# Mutating an antibody Fv against a nuclear transport factor 2 family protein

The target was a nuclear transport factor 2 family protein from Flavobacterium: MKSSDTKESSIRAVLTNYFNGIYNGDVPLLQSVFYSQAIIGFDLSGETHFKTLNQYLEGVKNRKSPKELGEEFKMKIISLEIINNTAMAKVQVPIFEYDYYDFLSLIVVDGKWVISNKLASKVN

The starting Fv, numbered sequentially along each chain, was: VH: QVQLVQSGAEVKKPGASVKVSCKASGYTFDLYYIHWVRQAPGQGLEWMGYISFRSGKTEYNQKFKDRVTMTRDTSTSTVYMELSSLRSEDTAVYYCAREDVLNIKGMYWGQGTLVTVSS VL: DVVMTQSPLSLPVTLGQPASISCRSSQSLLYTNGNNVLHWFQQRPGQSPRRLIYKASNRDSGVPDRFSGSGSGTDFTLKISRVEAEDVGVYYCSQDYYGRWTFGGGTKVEIK

This is the structural model for those sequences.
């Protein structure tokens, strides 16, 4: 397996855990895919909101999950670009009757790929 | 602050329809479900279904699916539940309940609407 | 098609004493994320229902700490550590599988 294939496999595993964490409302799983000081931004119909990772995870804990609502799992990776030990992913996260697109920045920390930044936008 | 106010009591004959309203006030966002739960005299709680206020998506209890219709009017923040082909066993108090998706502690109940079906 | 079975149907209690109500579901309510989608409601005489406990063990806003929920999977318990006069009413367990609610038959709590 080539080094770039190993990086891509590792990043796709992180993104799969990210999707499953959101879908199931699995806070420990979501926490595991993020850098502890990750910056999380939301564009909610033209209003910008920033949260720390802890604030984001508290919101996940205090809401119903897409699975609990019986939503179909429709999350997918749109694109992934890797440069050395950094990466950018565009993903689609259709949840809560909204169609979200996320830009995710990833980096290696202590030998492990983690999400360092999330920018999510609600698309009409 | 969030309040659900339902329409007043109704007396209906068998075979008629009833339409109960549930108006929300004090609302701060649009992603919530309105559930309808009924309670026949001296009986327990029976879930009838829900409507998503934002999208209008509905989910009905199979028992009522052929007789129940839920709609919403976003301009007045009002949800309606219509039950057709009424029978005497439909005599009950009908409650609306609001479930906020993004805040699990956001559950509020209307005061209930008595529907009496008698000949 | 989840069936929720409560016991007892009637629970006379002495003021200040503990009360315990059981709920059994026909299917496991434990999701893979570790949550039990089992909830408890209280209905005081002449009033609308009120949720007391969500996800088996979490008290809802404004619920006194004398109310506690426990259990996992198929067997759940609501406890009132010291019953007060205002606790008279009917208690229901429920589940909300895929947004669909199912209620138990209810347990009437009254002061003897």
């Amino acid at each position: 397996m080539k080094s770039s294939d190993t990086k891509e496999s590792s990043i796709r595993a992180v993104l799969t855990n990210y999707f499953n964490g959101i879908y199931n409302g699995d806070v420990p799983l979501l926490q595991s895919v993020f850098y502890s000081q990750a910056i999380i931004g939301f564009d909610l119909s033209g209003e910008t909101h920033f949260k720390t990772l802890n604030q984001y995870l508290e919101g996940v804990k205090n809401r119903k999950s897409p699975k609990e609502l019986g939503e179909e799992f429709k999350m997918k990776i749109i694109s992934l670009e890797i440069i050395n030990n950094t990466a950018m992913a565009k993903v689609q996260v259709p949840i809560f009757e909204y169609d979200y697109y996320d830009f995710l920045s990833l980096i290696v920390v202590d030998g492990k790929w983690v999400i360092s930044n999330k920018l999510a936008s609600k698309v009409n | 602050q969030v309040q659900l106010v339902q329409s007043g009591a109704e007396v209906k004959k068998p075979g008629a329809s009833v339409k109960v309203s549930c108006k929300a006030s004090g609302y701060t966002f649009d992603l919530y479900y309105i559930h309808w739960v009924r309670q026949a005299p001296g009986q327990g709680l029976e879930w009838m279904g829900y409507i998503s206020f934002r999208s209008g998506k509905t989910e009905y209890n199979q028992k009522f699916k052929d007789r129940v219709t839920m709609t919403r009017d976003t301009s007045t923040s009002t949800v309606y539940m219509e039950l057709s082909s009424l029978r005497s066993e439909d005599t009950a108090v009908y409650y609306c309940a609001r479930e906020d998706v993004l805040n699990i502690k956001g559950m509020y109940w209307g005061q209930g609407t008595l529907v009496t079906v008698s000949s | 098609d989840v069936v929720m079975t409560q016991s007892p149907l009637s629970l006379p209690v002495t003021l200040g004493q503990p009360a315990s109500i059981s709920c059994r579901s026909s299917q496991s309510l434990l999701y893979t994320n570790g949550n039990n989608v089992l909830h408890w409601f209280q209905q005081r005489p002449g009033q609308s229902p009120r949720r007391l406990i969500y996800k088996a063990s979490n008290r809802d806003s404004g619920v006194p700490d004398r109310f506690s929920g426990s259990g996992s999977g198929t067997d759940f318990t609501l406890k009132i550590s010291r019953v007060e006069a205002e606790d008279v009413g009917v208690y229901y367990c429920s589940q909300d599988y895929y947004g669909r609610w199912t209620f138990g038959g209810g347990t009437k709590v009254e002061i003897k």

All effects on binding were estimated from modeled structures, and none was tested by experiment.

1. Light-chain Tyr98Asn was predicted to improve binding over the starting Fv, the first template. In CDR-L3, the tyrosine had rested against target Lys67 and Gly70, whereas asparagine kept only the Gly70 contact. Elsewhere, heavy-chain Leu102 and Ile104 reached target Arg63 and Lys64, respectively, and light-chain Asn33 gained a hydrogen bond to target Glu68. The smaller side chain may have let the surrounding loops settle closer. This mutant became the template.

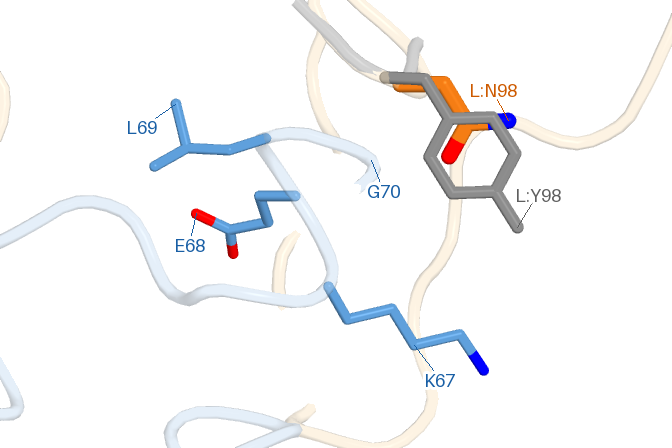
Light-chain Tyr98Asn is shown with the old side chain in gray, the new one in orange, and target Lys67, Glu68, Leu69 and Gly70 in blue. Here and below, any dashes link polar atoms that lie close in one sampled model; the description keeps to bonds found in a majority of the models.

2. Heavy-chain Glu99Phe reduced predicted binding. The CDR-H3 glutamate had formed a salt bridge with target Lys64. Phenylalanine lay against target Lys64 and Leu69 but could not pair with the lysine's charge, and the newly gained contacts of heavy-chain Leu102 and Ile104 disappeared. Added nonpolar contact was apparently a poor exchange for the ion pair, and the template was retained.

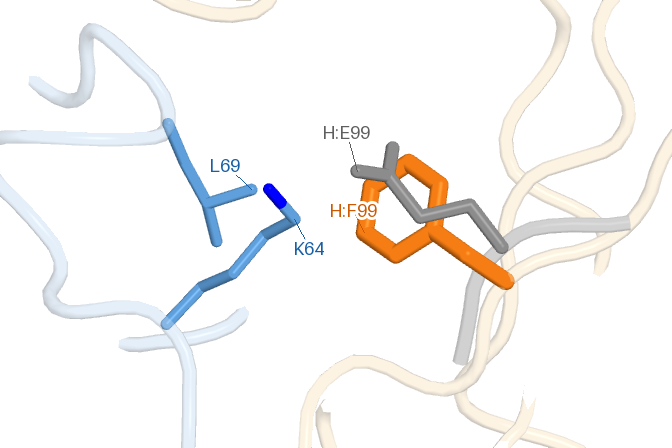
Heavy-chain Glu99Phe is shown beside target Lys64 and Leu69.

3. Heavy-chain Arg54Thr + Val101Tyr was predicted to impair binding. In CDR-H2, threonine still touched target Tyr98 but lacked the arginine's hydrogen bond to the backbone of target Glu97. In CDR-H3, tyrosine preserved the valine's contacts with target Lys64, Leu69 and Phe96 and added a hydrogen bond to Glu97, while heavy-chain Leu102 lost touch with target Arg63. Either mutation could have been responsible, and neither was kept.

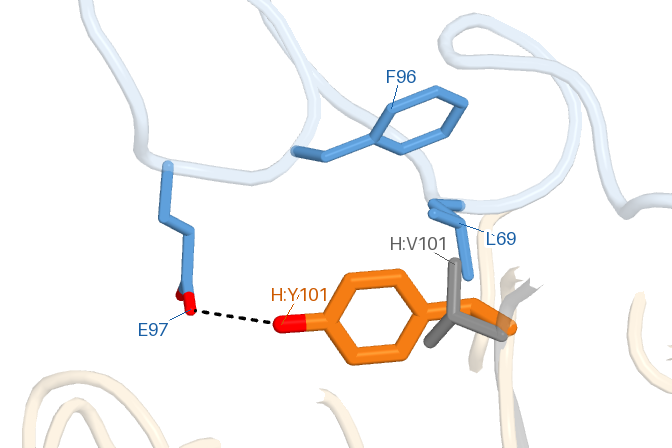
Heavy-chain Val101Tyr is shown with target Leu69, Phe96 and Glu97.

4. With heavy-chain Tyr33Pro, predicted binding was reduced. The CDR-H1 tyrosine had leaned against target Leu69, but proline made no consistent contact, and heavy-chain Leu102 again parted from target Arg63. Loss of the hydrophobic contact was a likely cause, although proline may also have distorted the backbone. The mutant was discarded.

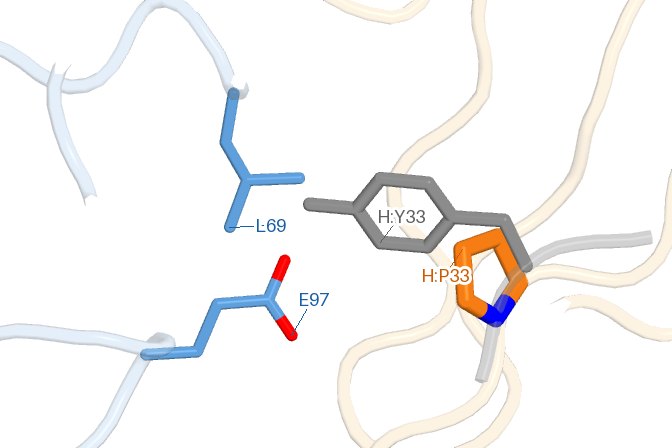
Heavy-chain Tyr33Pro appears beside target Leu69 and Glu97.

5. Light-chain Tyr31Gly left predicted binding essentially unchanged. Removing this CDR-L1 ring abolished its contacts with target Lys67 and Glu68. Light-chain Thr32 gained a hydrogen bond to target Asn24, while light-chain Asn35 lost one to target Glu68 and heavy-chain Ile104 separated from target Lys64. The ring thus seemed dispensable despite its place in the interface. The template stayed as it was.

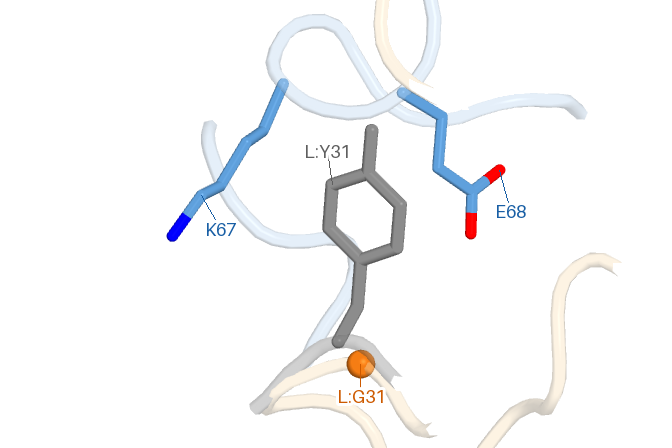
Light-chain Tyr31Gly is drawn with target Lys67 and Glu68.

6. Light-chain Tyr31Lys + Val37His was predicted to impair binding severely. Both original CDR-L1 residues had touched target Glu68, and the tyrosine also met Lys67. The mutant could not be placed reliably on the target, so no new contacts could explain the result. Repulsion from target Lys67 and a poor fit of the histidine ring were only possibilities. Both mutations were dropped.

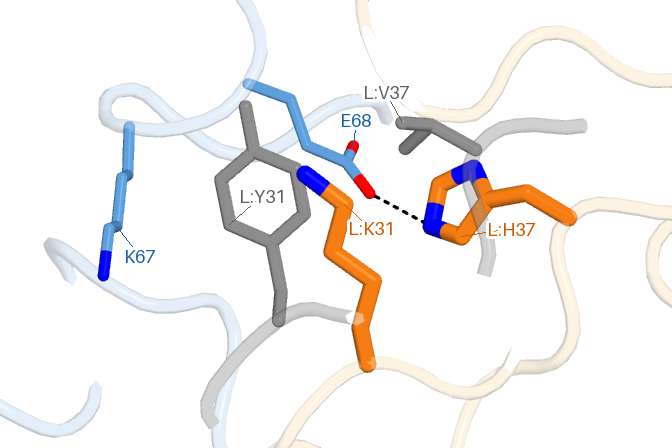
Light-chain Tyr31Lys + Val37His is shown with target Lys67 and Glu68.

7. Heavy-chain Glu99Asp + light-chain Val37Leu improved predicted binding. Aspartate, unlike the earlier phenylalanine, preserved the salt bridge to target Lys64, though without the glutamate's packing. Leucine lay against target Glu68 as valine had. Heavy-chain Ile104 lost its contact with target Lys64, and light-chain Asn35 its hydrogen bond to target Glu68. The shorter acid or the longer aliphatic group may have fitted better, but the contacts did not explain the gain. Both mutations entered the template.

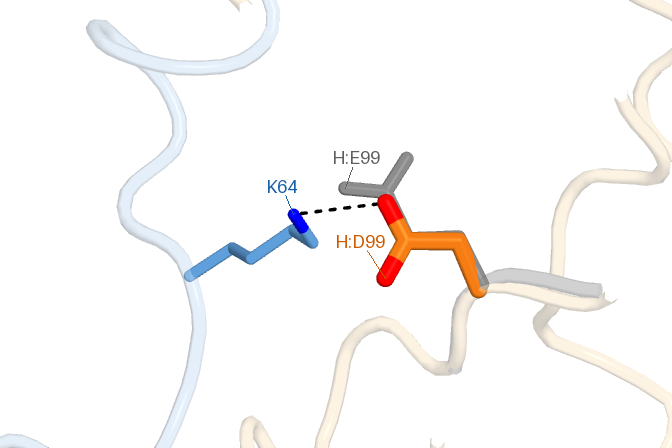
Heavy-chain Glu99Asp appears next to target Lys64.

8. After heavy-chain Phe29His, predicted binding was about the same. The CDR-H1 phenylalanine had only grazed target Tyr98, and histidine made no lasting contact. Heavy-chain Arg54 and Ile104 gained interactions with target Phe96 and Arg63, respectively, while other heavy-chain contacts with target Tyr98 and Phe96 were lost. These shifts may have offset one another, and the mutation was not adopted.

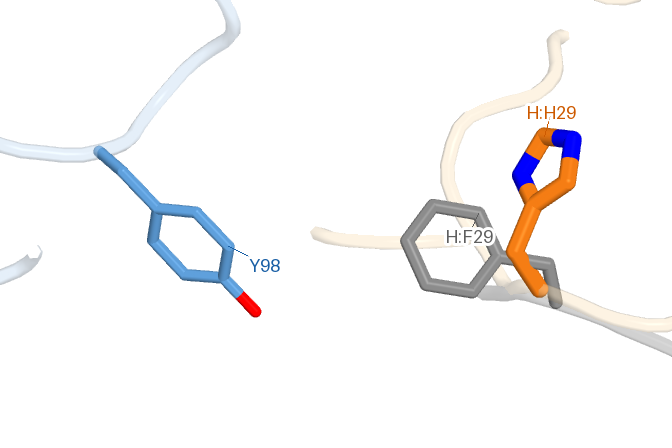
Heavy-chain Phe29His is drawn with target Tyr98.

9. Heavy-chain Val101Phe + light-chain Lys55Leu was predicted to impair binding. Phenylalanine kept the valine's contacts and also reached target Glu97, but leucine in CDR-L2 gave up the lysine's salt bridge to target Glu68. Heavy-chain Tyr33 gained a hydrogen bond to the backbone of target Leu69, and heavy-chain Asp30 lost one to target Tyr98. The missing ion pair was a plausible cause, as was aromatic bulk at heavy-chain position 101, a feature shared with mutant 3. The template was retained.

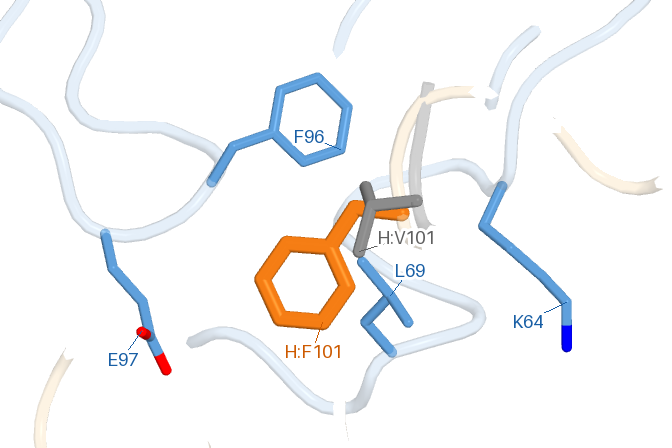
Heavy-chain Val101Phe is shown among target Lys64, Leu69, Phe96 and Glu97.

10. With heavy-chain Leu102Tyr + light-chain Tyr31Met, predicted binding was improved. The CDR-H3 leucine had contacted target Phe96; tyrosine lay against both Arg63 and Phe96 and formed a hydrogen bond with target Tyr100. Methionine maintained the light-chain contacts with target Lys67 and Glu68. Heavy-chain Arg54 also bonded to the backbone of target Phe96, while heavy-chain Leu31 left target Tyr98. A ring with a polar tip plausibly suited this partly aromatic, partly polar patch, although neither mutation was tested alone. Both were carried into the template.

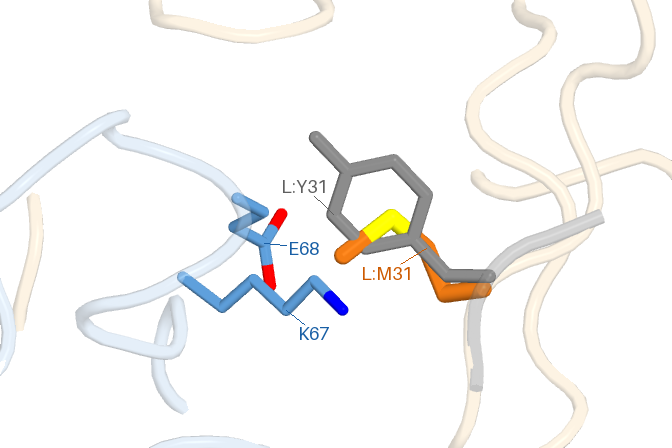
Light-chain Tyr31Met appears with target Lys67 and Glu68.

11. Heavy-chain Tyr33Trp + light-chain Leu37Tyr greatly reduced predicted binding. Tryptophan still met target Leu69, and the new tyrosine added a hydrogen bond to the existing contact with target Glu68. However, light-chain Met31 lost target Lys67 and Glu68, and light-chain Asn98 lost target Gly70, although light-chain Tyr97 now reached Lys67. The larger rings may have crowded their neighbors away from this stretch of the target. Neither was kept.

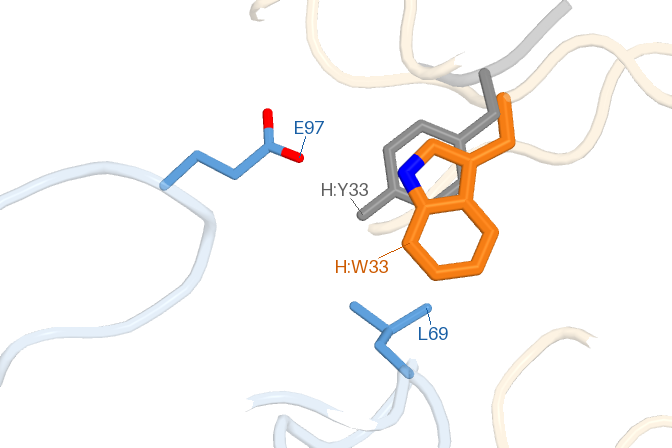
Heavy-chain Tyr33Trp is drawn beside target Leu69 and Glu97.

12. Heavy-chain Tyr102Asp was predicted to impair binding. Where tyrosine had engaged target Arg63, Phe96 and Tyr100, aspartate merely brushed Asn62 and Arg63, forming no salt bridge with the arginine. Despite new hydrogen bonds elsewhere, heavy-chain Val101 lost contact with target Leu69, and heavy-chain Ile104 lost its backbone hydrogen bond to target Asn62. The site appeared to need a large contact surface more than a complementary charge, and tyrosine remained in the template.

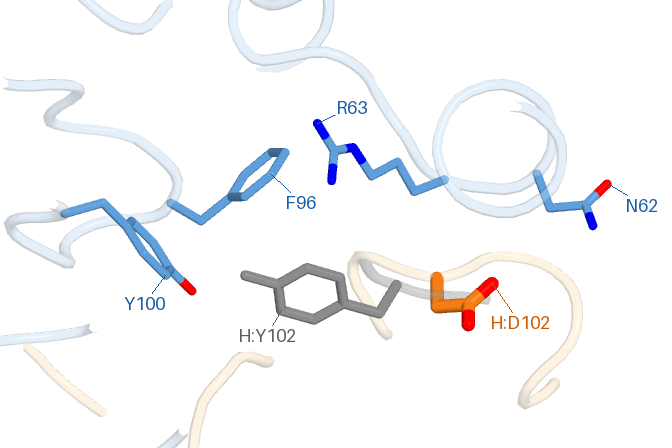
Heavy-chain Tyr102Asp is shown with target Asn62, Arg63, Phe96 and Tyr100.

13. Heavy-chain Ile104Val made no appreciable difference to predicted binding. At this CDR-H3 position, valine retained both the packing and the backbone hydrogen bond with target Asn62, and it also touched Arg63 and Lys64. A bond between main-chain atoms can survive modest side-chain trimming, which may explain the tolerance. The template kept isoleucine.

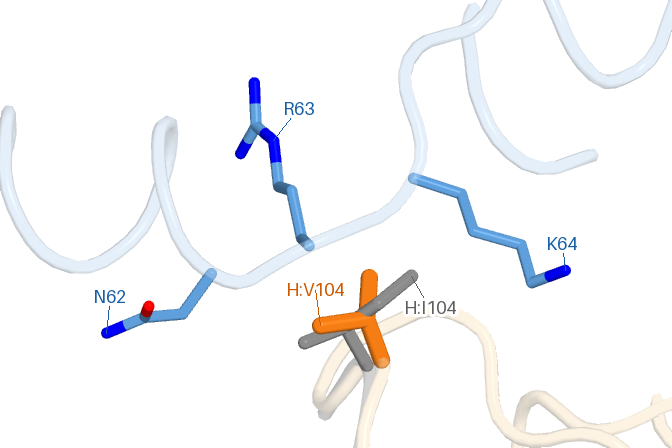
Heavy-chain Ile104Val appears alongside target Asn62, Arg63 and Lys64.

14. For heavy-chain Tyr33Ala + light-chain Asn33Leu, predicted binding was sharply reduced. Alanine no longer reached target Leu69. In CDR-L1, leucine touched target Asn24 and Asp26 but lacked the asparagine's hydrogen bond to the Asn24 backbone. Heavy-chain Tyr32 picked up contacts with target Leu69 and Phe96, while heavy-chain Leu31 lost Phe96. This rearrangement apparently failed to compensate for the missing ring, the missing amide or both, and the mutant was set aside.

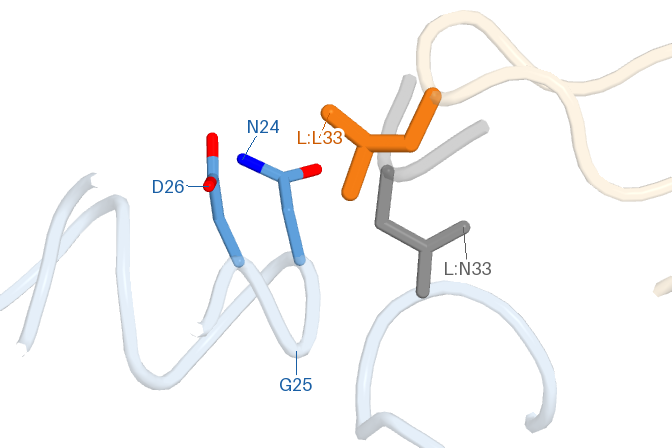
Light-chain Asn33Leu is drawn with target Asn24, Gly25 and Asp26.

15. Heavy-chain Ser52Phe + Ser55Asn was predicted to impair binding. Both CDR-H2 serines had formed hydrogen bonds with target Glu97; phenylalanine simply lay against it, and asparagine scarcely reached it. Heavy-chain Lys57 gained a salt bridge to that glutamate, while heavy-chain Leu31 and Arg54 exchanged interactions with target Phe96 for ones with Tyr98. Small hydroxyl groups seemed to suit the carboxylate better, so far as a paired change could show. The serines were retained.

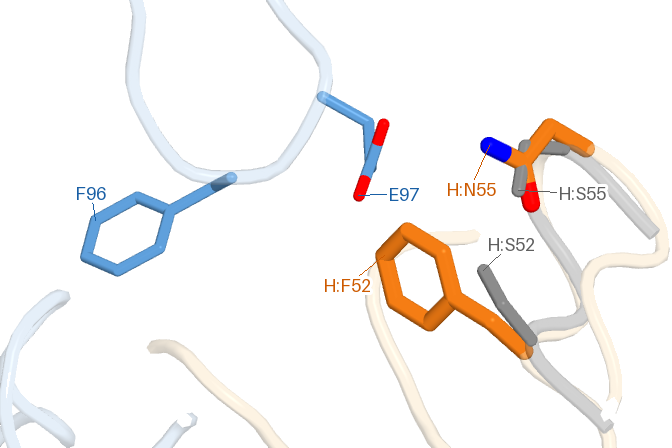
Heavy-chain Ser52Phe + Ser55Asn is shown beside target Phe96 and Glu97.

16. Heavy-chain Ile104Leu + light-chain Leu37Tyr reduced predicted binding. The new leucine kept the interactions with target Asn62 and added Arg63 and Lys64, just as the tolerated valine had. As in mutant 11, tyrosine formed a hydrogen bond with target Glu68 while light-chain Met31 lost target Lys67 and Glu68. The recurrence suggested that the tyrosine was too bulky, although it was never tested alone. The template was not altered.

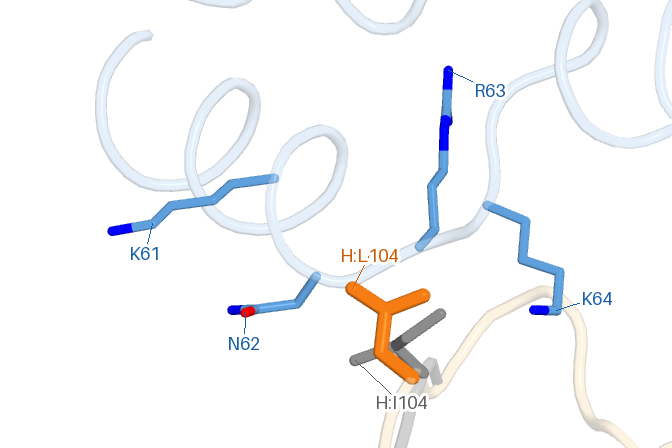
Heavy-chain Ile104Leu appears with target Lys61, Asn62, Arg63 and Lys64.

17. With light-chain Tyr97Asn, predicted binding was effectively unchanged. The CDR-L3 tyrosine had made only glancing contact with target Lys67 and Glu68, and asparagine just skimmed Glu68. This position probably contributed little to the interface, and the mutation was not carried forward.

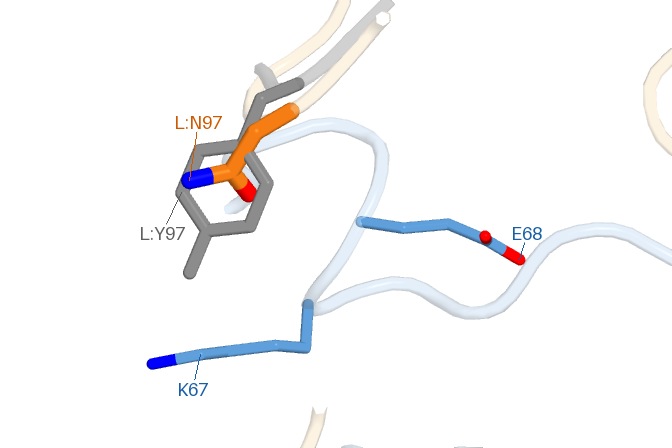
Light-chain Tyr97Asn is drawn near target Lys67 and Glu68.

The best design overall was mutant 10: VH: QVQLVQSGAEVKKPGASVKVSCKASGYTFDLYYIHWVRQAPGQGLEWMGYISFRSGKTEYNQKFKDRVTMTRDTSTSTVYMELSSLRSEDTAVYYCARDDVYNIKGMYWGQGTLVTVSS VL: DVVMTQSPLSLPVTLGQPASISCRSSQSLLMTNGNNLLHWFQQRPGQSPRRLIYKASNRDSGVPDRFSGSGSGTDFTLKISRVEAEDVGVYYCSQDYNGRWTFGGGTKVEIK

It combined heavy-chain Glu99Asp + Leu102Tyr with light-chain Tyr31Met + Val37Leu + Tyr98Asn. Its predicted binding was greatly improved over that of the starting Fv, and its interface was modeled with confidence.

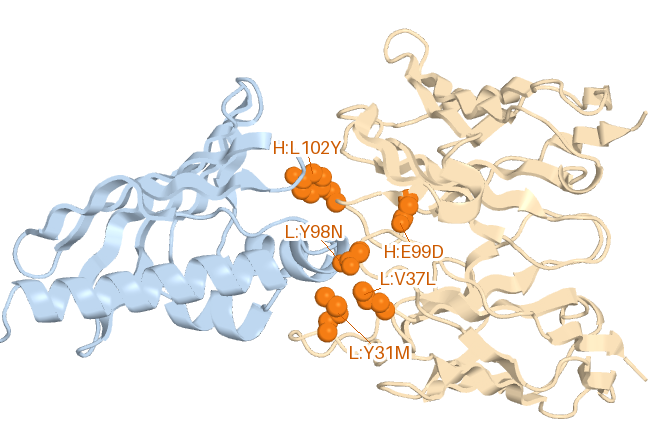
The whole final complex is shown with the target in pale blue, the Fv in pale orange, and the side chains that differ from the start as orange spheres.

Taken together, the predictions favored a binder that paired its CDR-H3 backbone with target Asn62 and Lys64, through heavy-chain positions 104 and 101, and matched the nearby charges. Heavy-chain Asp99 and light-chain Asp96 met target Lys64, while light-chain Lys55 met target Glu68. The hydrophobic target residues Leu69 and Phe96 were best served by heavy-chain Tyr33, a compact Val101 and a large Tyr102 able to bond with target Tyr100. Heavy-chain Ser52 and Ser55 supplied small hydrogen-bond donors for target Glu97, and heavy-chain Arg54 and light-chain Asn33 bonded to the target backbone. The favored light chain also had an aliphatic residue at position 37 and a small polar one at 98, while heavy-chain positions 29 and 104 and light-chain positions 31 and 97 tolerated some change.

The predictions argued against removing the acid at heavy-chain position 99 or the rings at 33 and 102. Less directly, through paired mutations, they disfavored rings at light-chain position 37, extra bulk at heavy-chain positions 33, 52 and 101, and nonpolar replacements for light-chain Asn33 and Lys55. A new contact was generally not favored when it came at the cost of these established interactions.